Reviewing a nanobody against ferrous iron transport protein A

The one histidine in this site sits on a helix among greasy neighbors, offering a binder both a flat ring to pack on and a polar group to bond with. It belongs to ferrous iron transport protein A from Eubacteriales, and the binder is a nanobody (VHH). Residues are numbered sequentially along each chain, not by an antibody scheme.

Target sequence: MFPLTFGEAGDNLMIQQVGGSEEVKKHLGDLGFVPGASLRVISSHNGDMIIDLKGTKLAITREMASKVRTDKLNSKF
Starting nanobody sequence: QVQLVETGGGLVQPGGSLKLSCAASGSTSSLNLMGWYRQAPGKQRELVATMLIGIAILSEDSVKGRFTISRDNAKNTVYLQMNSLKPEDTAVYYCNAAKGIHSTEQYWGQGTQVTVSS

Modelled complex:
Amino acid sequence: MFPLTFGEAGDNLMIQQVGGSEEVKKHLGDLGFVPGASLRVISSHNGDMIIDLKGTKLAITREMASKVRTDKLNSKF
Amino acid sequence: QVQLVETGGGLVQPGGSLKLSCAASGSTSSLNLMGWYRQAPGKQRELVATMLIGIAILSEDSVKGRFTISRDNAKNTVYLQMNSLKPEDTAVYYCNAAKGIHSTEQYWGQGTQVTVSS
Repeated sequence: MFPLTFGEAGDNLMIQQVGGSEEVKKHLGDLGFVPGASLRVISSHNGDMIIDLKGTKLAITREMASKVRTDKLNSKF
Repeated sequence: QVQLVETGGGLVQPGGSLKLSCAASGSTSSLNLMGWYRQAPGKQRELVATMLIGIAILSEDSVKGRFTISRDNAKNTVYLQMNSLKPEDTAVYYCNAAKGIHSTEQYWGQGTQVTVSS
């Protein structure tokens, strides 16, 4: 489990945890940042990212991305 | 009880740039979602970009890096920087604000015309 900020372009990730204040967690959840949701990293630059979350393209700052904990999708090898 | 005032539209040549501003006044303390839609003649209103708590929801053009949304929370103002403008970007651009994505209470500006023509 690692912060979303470590994701690289082309990664497929599953959200494991969402941090932050209760207000932040509510708004992240409203955007689809919920445990079990999958996303694809479109681009990353110094932790600022563009991602595809369930068909919605989002630009997220490094600070906000650090509140999202992820794993590689289908991490069993 | 919320008013949205858009500025910055106008006529620009292809390849040019414009920066739109939308200032919110009134009961603004819970406007967590602010952004921009556009409507070209004969087309449906479409999302350009909107911002919730520092996360931007992007259209395809914003993903390609031509449009950038930003927000100054101290001024309750959202901006849309539009670069490399094309004739296809010609539309009325509307500011939108709400408490959150699922809010039924939404506020709209009157719109600002952007015309990209030689």

The histidine is target His27. Around it, the helices supply Val24, Leu28, Asp30, Leu31, Glu63 and Met64, and the strands supply Lys57, Leu58, Ala59 and Ile60. In the starting design, CDR2 did most of the work: binder Leu52, Ile53, Ile55 and Ile57 packed on the greasy surface, while Ala56 and Leu58 made backbone-to-backbone hydrogen bonds with target Ala59 and Lys57. CDR1 Asn32 hydrogen-bonded to His27, and CDR3 Ile101 and His102 packed on Leu31 and Asp30. The structures and every binding effect below come from a prediction model, not a laboratory test. Whether any of these designs really binds is unknown.

Trial 1 combined L52I, G54Q and I55V, all in CDR2. Leu52 had packed on target His27 and Leu31, Gly54 had made only slight contact with Ala59 and Thr61, and Ile55 had packed on Leu31, Leu58, Ile60 and Met64. In the presence of the three mutations, predicted binding appeared enhanced, and all were carried forward. Ile52 kept its contacts and Val55 lost only Met64. Gln54 gained hydrogen bonds to Thr61 and Glu63 and packed on Thr61 and Met64, probably because its longer, polar side chain could reach what glycine could not.

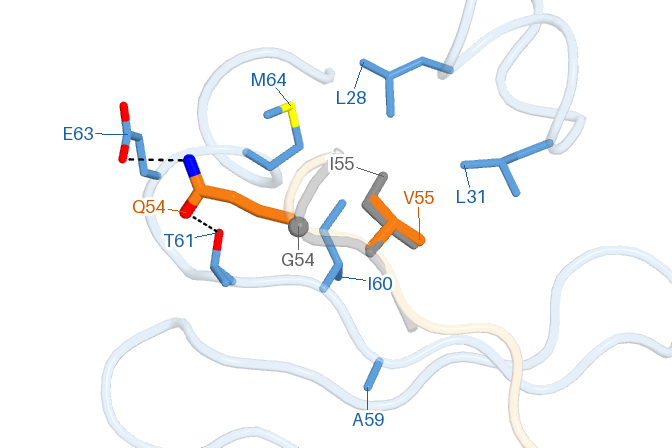
Close-up of I55V and G54Q near target Leu31, Ile60, Thr61, Glu63 and Met64, with the old side chains gray, the new ones orange and the target's residues blue. Here and below, any dashes link polar atoms that lie close in one sampled model; the discussion ignores those that don't recur across predictions.

Trial 2 combined S30G, I53L and I57K. Ser30 in CDR1 had no steady target contact; Ile53 packed on target His27, Leu28 and Met64, and Ile57 on Leu31 and Leu58. With these mutations, the binder was predicted to rank below the best design so far, which stayed as it was. Leu53 kept only His27, while Lys57 exchanged Leu31 for Thr56. The thinner greasy contact may explain the drop, though the trial cannot divide the blame.

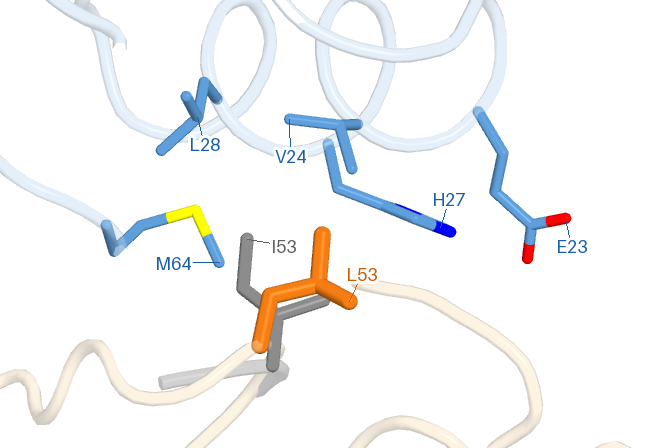
Close-up of I53L near target Val24, His27, Leu28 and Met64.

Trial 3 combined I53L with two CDR3 mutations, K99P and I101E. Ile53 packed as before, Lys99 had no steady contact, and Ile101 packed on target Asp30 and Leu31. In this variant, the predicted interaction with the target was greatly weakened, and the mutations were dropped. The nanobody settled in a different pose: Leu53 lost steady contact, the backbone of Pro99 hydrogen-bonded to Thr61, and Glu101 formed a salt bridge with target Arg62. That attraction between opposite charges may have favored the shifted pose, but it did not make up for the lost interface.

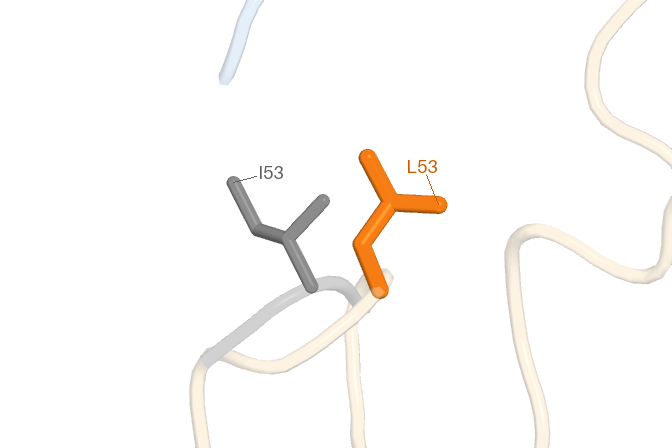
Close-up of I53L, with the old binder laid onto the new pose and no target residue close enough to be drawn.

Trial 4 combined Q54H, V55R and H102N. Gln54 bonded with target Thr61 and Glu63, Val55 packed on Leu31, Leu58 and Ile60, and His102 packed on Asp30. Predicted binding, given these mutations, dropped sharply, so none was kept. The model found no placement it could trust, leaving no new contacts to read. A likely contributor was V55R, which put a charge among greasy target residues.

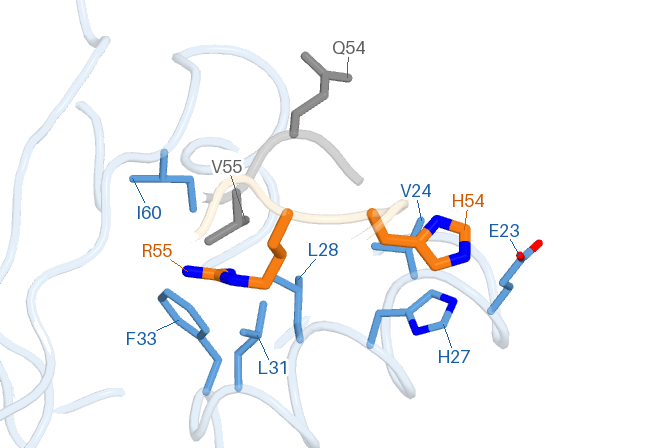
Close-up of V55R and Q54H near target Leu28, Leu31 and Ile60, with the variant laid onto the earlier design's pose.

Trial 5 combined I57H, L58D and I101Y. Ile57 packed on target Leu31 and Leu58. Binder Leu58 packed on Ala59 and shared a backbone hydrogen bond with target Lys57, and Ile101 lay against Asp30 and Leu31. In the presence of these mutations, predicted binding appeared severely diminished, and the best design so far stood. No dependable pose emerged. L58D may have hurt by replacing a greasy side chain with a charged one beside Ala59.

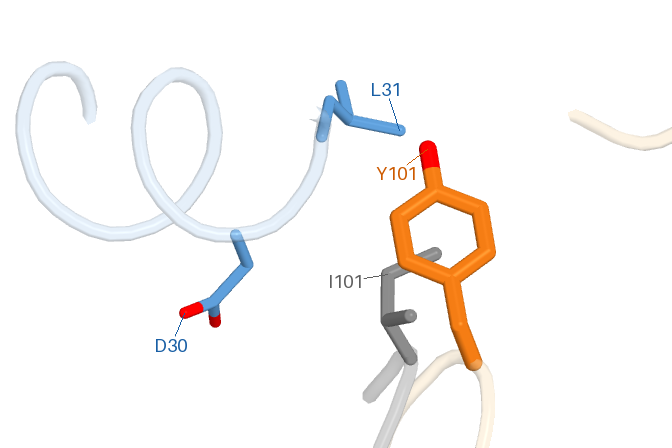
Close-up of I101Y near target Asp30 and Leu31, with the variant laid onto the earlier design's pose.

Trial 6 combined I53L, I57N and L58Y, altering the packing on target His27, Leu28 and Met64, on Leu31 and Leu58, and on Ala59 respectively. With them, the binder was predicted to rank far below the best design so far, and they were set aside. Its placement remained unresolved. Tyrosine is bulkier than leucine, so crowding near Ala59 is one possible reason.

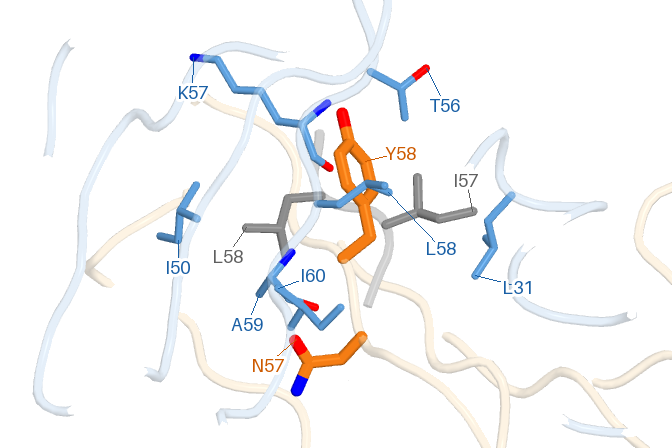
Close-up of L58Y and I57N near target Leu31, Lys57, Leu58 and Ala59, with the variant laid onto the earlier design's pose.

Trial 7 combined Q54L, S59G and I101R. Gln54 held its bonds to target Thr61 and Glu63, Ser59 had no steady contact, and Ile101 packed on Asp30 and Leu31. In this variant, the predicted interaction was weakened by a wide margin, and nothing was carried forward. The model gave no reliable interface. Leucine's side chain cannot hydrogen-bond to Glu63 as glutamine's can, which may be part of the loss.

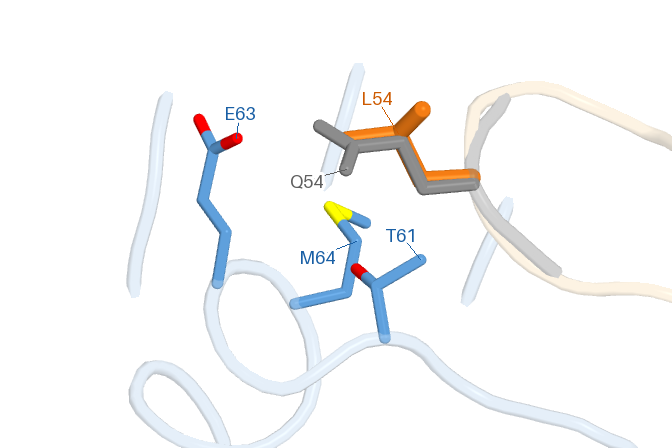
Close-up of Q54L near target Thr61, Glu63 and Met64.

Trial 8 combined I52W, I53L and Q54T. Ile52 packed on target His27 and Leu31, Ile53 on His27, Leu28 and Met64, and Gln54 on Thr61 and Met64 alongside its hydrogen bonds. Predicted binding, given these mutations, fell steeply, and the best design so far was retained. The nanobody could not be placed with confidence. Tryptophan is much larger than isoleucine and may not have fitted the same space.

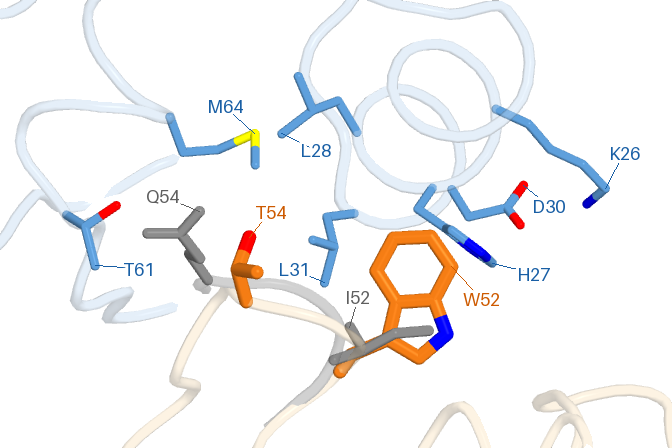
Close-up of Q54T and I52W near target His27, Leu31, Thr61 and Met64, with the variant laid onto the earlier design's pose.

Trial 9 combined I53L, I57K and I101E. Ile53 packed on target His27, Leu28 and Met64, Ile57 on Leu31 and Leu58, and Ile101 on Asp30 and Leu31. In the presence of these mutations, predicted binding appeared enhanced, and all three joined the best design so far. Leu53 touched Val24, His27 and Met64; Lys57 packed on Thr56 and Leu58; Glu101 kept both of its predecessor's contacts. These contacts do not explain the gain, especially with Glu101 beside the like-charged Asp30.

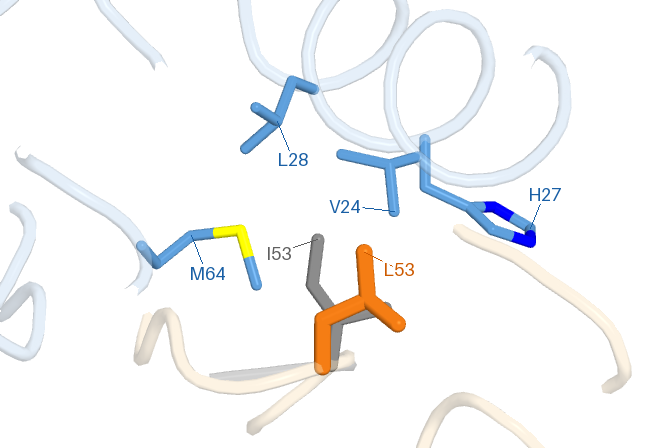
Close-up of I53L near target Val24, His27, Leu28 and Met64.

Trial 10 combined L53Q, A56V and L58Q. Leu53 packed on target Val24, His27 and Met64, Ala56 shared a backbone hydrogen bond with Ala59, and binder Leu58 packed on Ala59 and bonded with Lys57 through its backbone. With these mutations, the binder was predicted to rank far below the best design so far, which was unchanged. No trustworthy pose was returned. Two greasy side chains had become polar, a plausible cause.

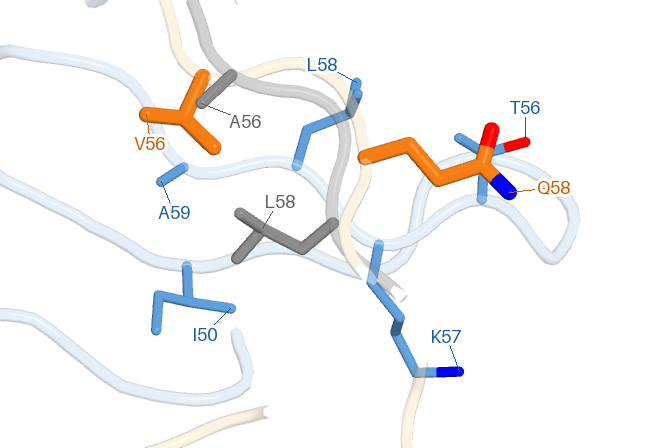
Close-up of L58Q and A56V near target Lys57, Leu58 and Ala59, with the variant laid onto the earlier design's pose.

Trial 11 combined N32R, K57Y and L58F. Asn32 now only grazed target Glu23 and His27, Lys57 packed on Thr56 and Leu58, and binder Leu58 on Ala59. In this variant, the predicted interaction was drastically weakened, and the mutations were discarded. The pose moved: Arg32 formed a salt bridge with target Asp48 but lay near the like-charged Arg62, Tyr57 packed on Ser43 and Ile50, and Phe58 found no steady contact. The new arginine's pull toward Asp48 may have favored this other pose.

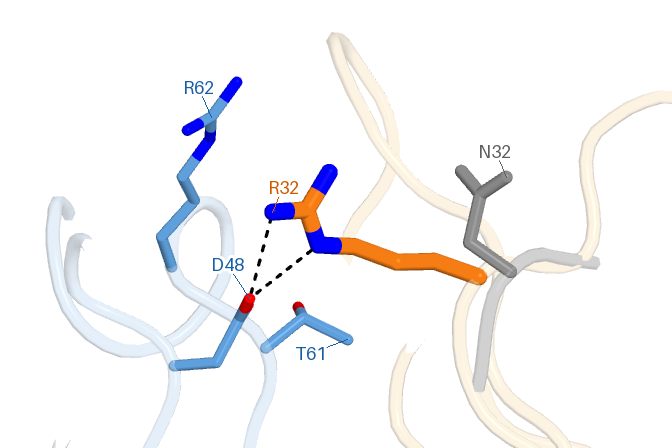
Close-up of N32R near target Asp48, Thr61 and Arg62, with the old binder laid onto the new pose.

Trial 12 combined I52H, L53M and A56G. Ile52 packed on target His27 and Leu31, Leu53 on Val24, His27 and Met64, and Ala56 held its backbone bond with Ala59. Predicted binding, given these mutations, dropped heavily, so the best design so far remained. Its pose could not be pinned down. Histidine is more polar than isoleucine and may suit Leu31 poorly.

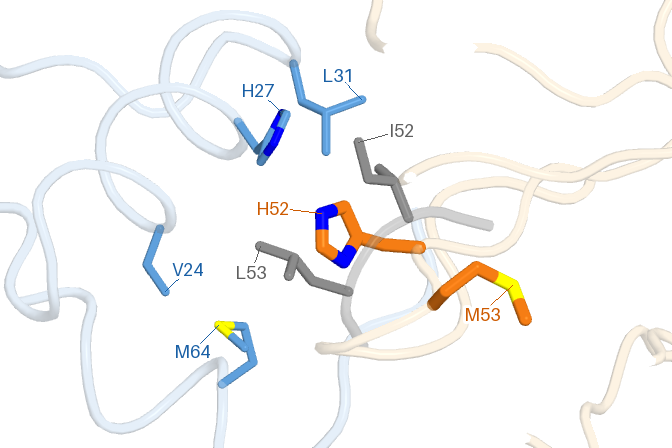
Close-up of I52H and L53M near target Val24, His27, Leu31 and Met64, with the variant laid onto the earlier design's pose.

Trial 13 combined L53D, A56P and E101T, touching the packing on target Val24, His27 and Met64, the backbone bond with Ala59, and the contact with Asp30 and Leu31. In the presence of these mutations, predicted binding appeared profoundly diminished, and none was kept. The nanobody shifted, leaving Asp53 near the like-charged Asp48 and Pro56 and Thr101 without steady contacts. A charged aspartate is a poor match for the greasy surface leucine had covered.

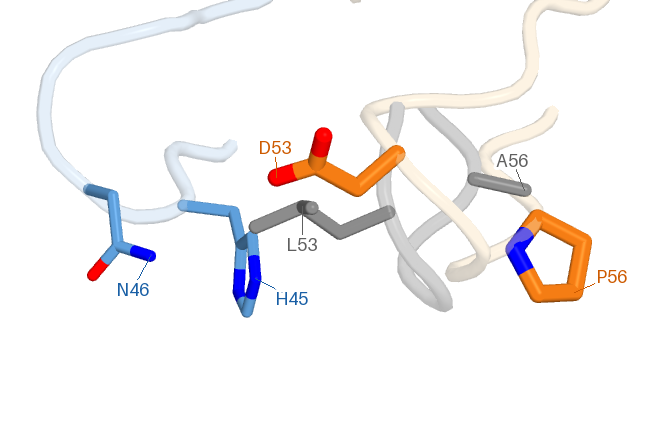
Close-up of L53D and A56P near target His45 and Asn46, with the old binder laid onto the new pose.

Trial 14 combined Q54G, A56P and H102E. Gln54 bonded with target Thr61 and Glu63, Ala56 with Ala59 through its backbone, and His102 packed on Asp30. With these mutations, the binder was predicted to rank well below the best design so far, which held. No pose could be relied on. H102E set a negative charge where His102 had met Asp30, so repulsion may have contributed.

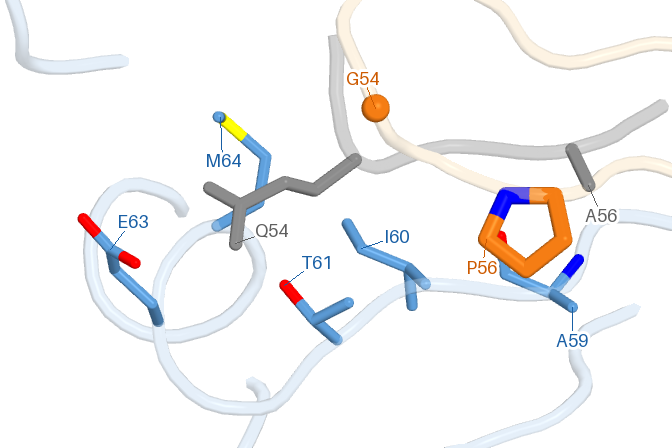
Close-up of Q54G and A56P near target Ala59, Thr61, Glu63 and Met64, with the variant laid onto the earlier design's pose.

Trial 15 combined N32R, L53I and E101L. Asn32 grazed target Glu23 and His27, Leu53 packed on Val24, His27 and Met64, and Glu101 on Asp30 and Leu31. In this variant, the predicted interaction was much weakened, and the mutations went no further. The model settled on no clear placement. Isoleucine had served at 53 earlier, so the bulky, charged Arg32 is a reasonable suspect, though not an isolated one.

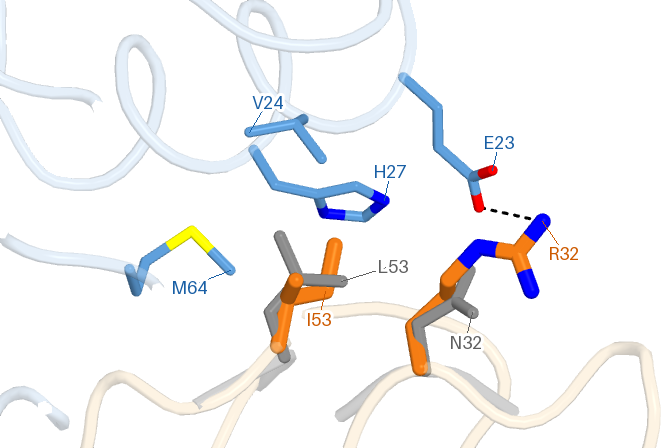
Close-up of L53I and N32R near target Glu23, Val24, His27 and Met64.

Trial 16 combined N32T, Q54K and K57L. Asn32 made its slight contacts, Gln54 bonded with target Thr61 and Glu63, and binder Lys57 packed on Thr56 and Leu58. Predicted binding, given these mutations, fell far, and the best design so far stayed in place. No firm pose resulted. The contacts offer no clear reason, since a lysine at 54 might have been expected to suit Glu63.

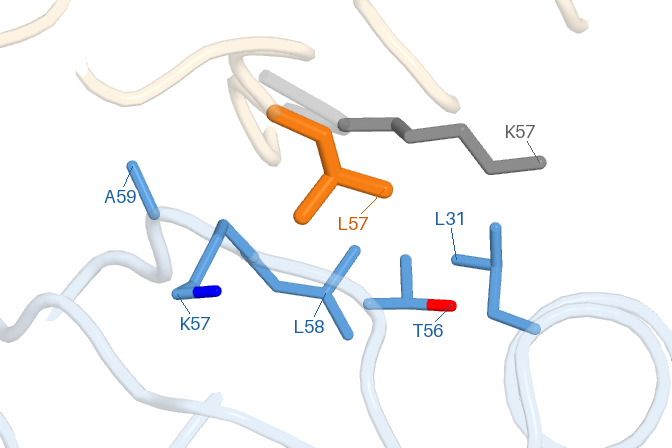
Close-up of K57L near target Leu31, Thr56, Leu58 and Ala59, with the variant laid onto the earlier design's pose.

Trial 17 combined I52V, Q54P and V55Y. Ile52 packed on target His27 and Leu31, Gln54 held Thr61 and Glu63, and Val55 packed on Leu31, Leu58 and Ile60. In the presence of these mutations, predicted binding appeared greatly diminished, and none was adopted. The interface was left undefined. Tyrosine is far bulkier than valine, which may have disturbed the packing.

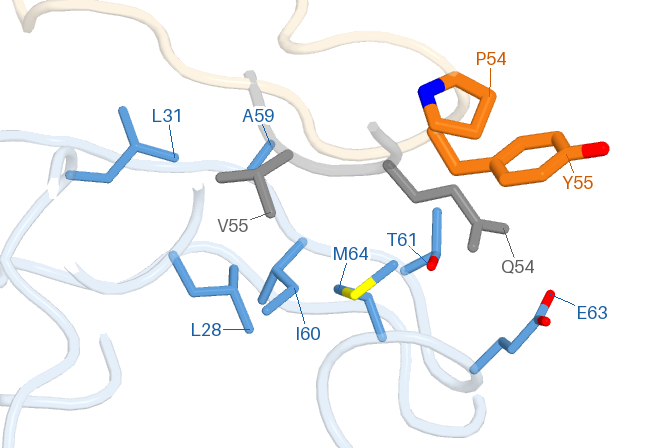
Close-up of V55Y and Q54P near target Leu31, Ile60, Thr61, Glu63 and Met64, with the variant laid onto the earlier design's pose.

The overall best was therefore the design from trial 9, carrying L52I, I53L, G54Q, I55V, I57K and I101E. It was predicted to rank far above the starting nanobody.

Final nanobody sequence: QVQLVETGGGLVQPGGSLKLSCAASGSTSSLNLMGWYRQAPGKQRELVATMILQVAKLSEDSVKGRFTISRDNAKNTVYLQMNSLKPEDTAVYYCNAAKGEHSTEQYWGQGTQVTVSS

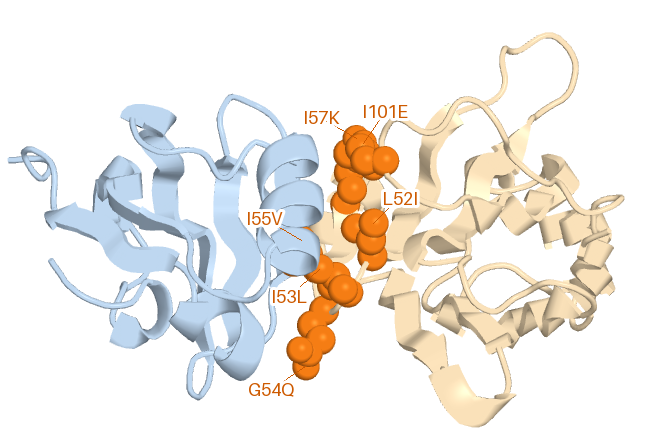
The whole final complex, with the target pale blue, the binder pale orange and the side chains that differ from the start shown as orange spheres.

What this target wants, as far as the predictions go, is a CDR2 that is greasy, compact and precisely placed. They favor isoleucine at 52 against His27 and Leu31, leucine at 53 against Val24, His27 and Met64, and valine at 55 against Leu31, Leu58 and Ile60. Polar, charged or much bulkier side chains at these positions appeared only in losing combinations. At 54, glutamine is favored for its bonds to Thr61 and Glu63; no replacement tried there kept pace. Ala56 and Leu58 are best left alone, because their backbones bond with target Ala59 and Lys57 and every set that changed either one lost heavily. Lysine at 57 and glutamate at 101 belong to the best design, but they arrived together with I53L, so their separate worth is unproven. Asn32 and His102 also look safer unchanged, with arginine at 32 and added negative charge beside Asp30 at 102 the changes to be wary of. Nearly every lesson here rests on mutations made in threes, so testing them singly would be the most useful next step.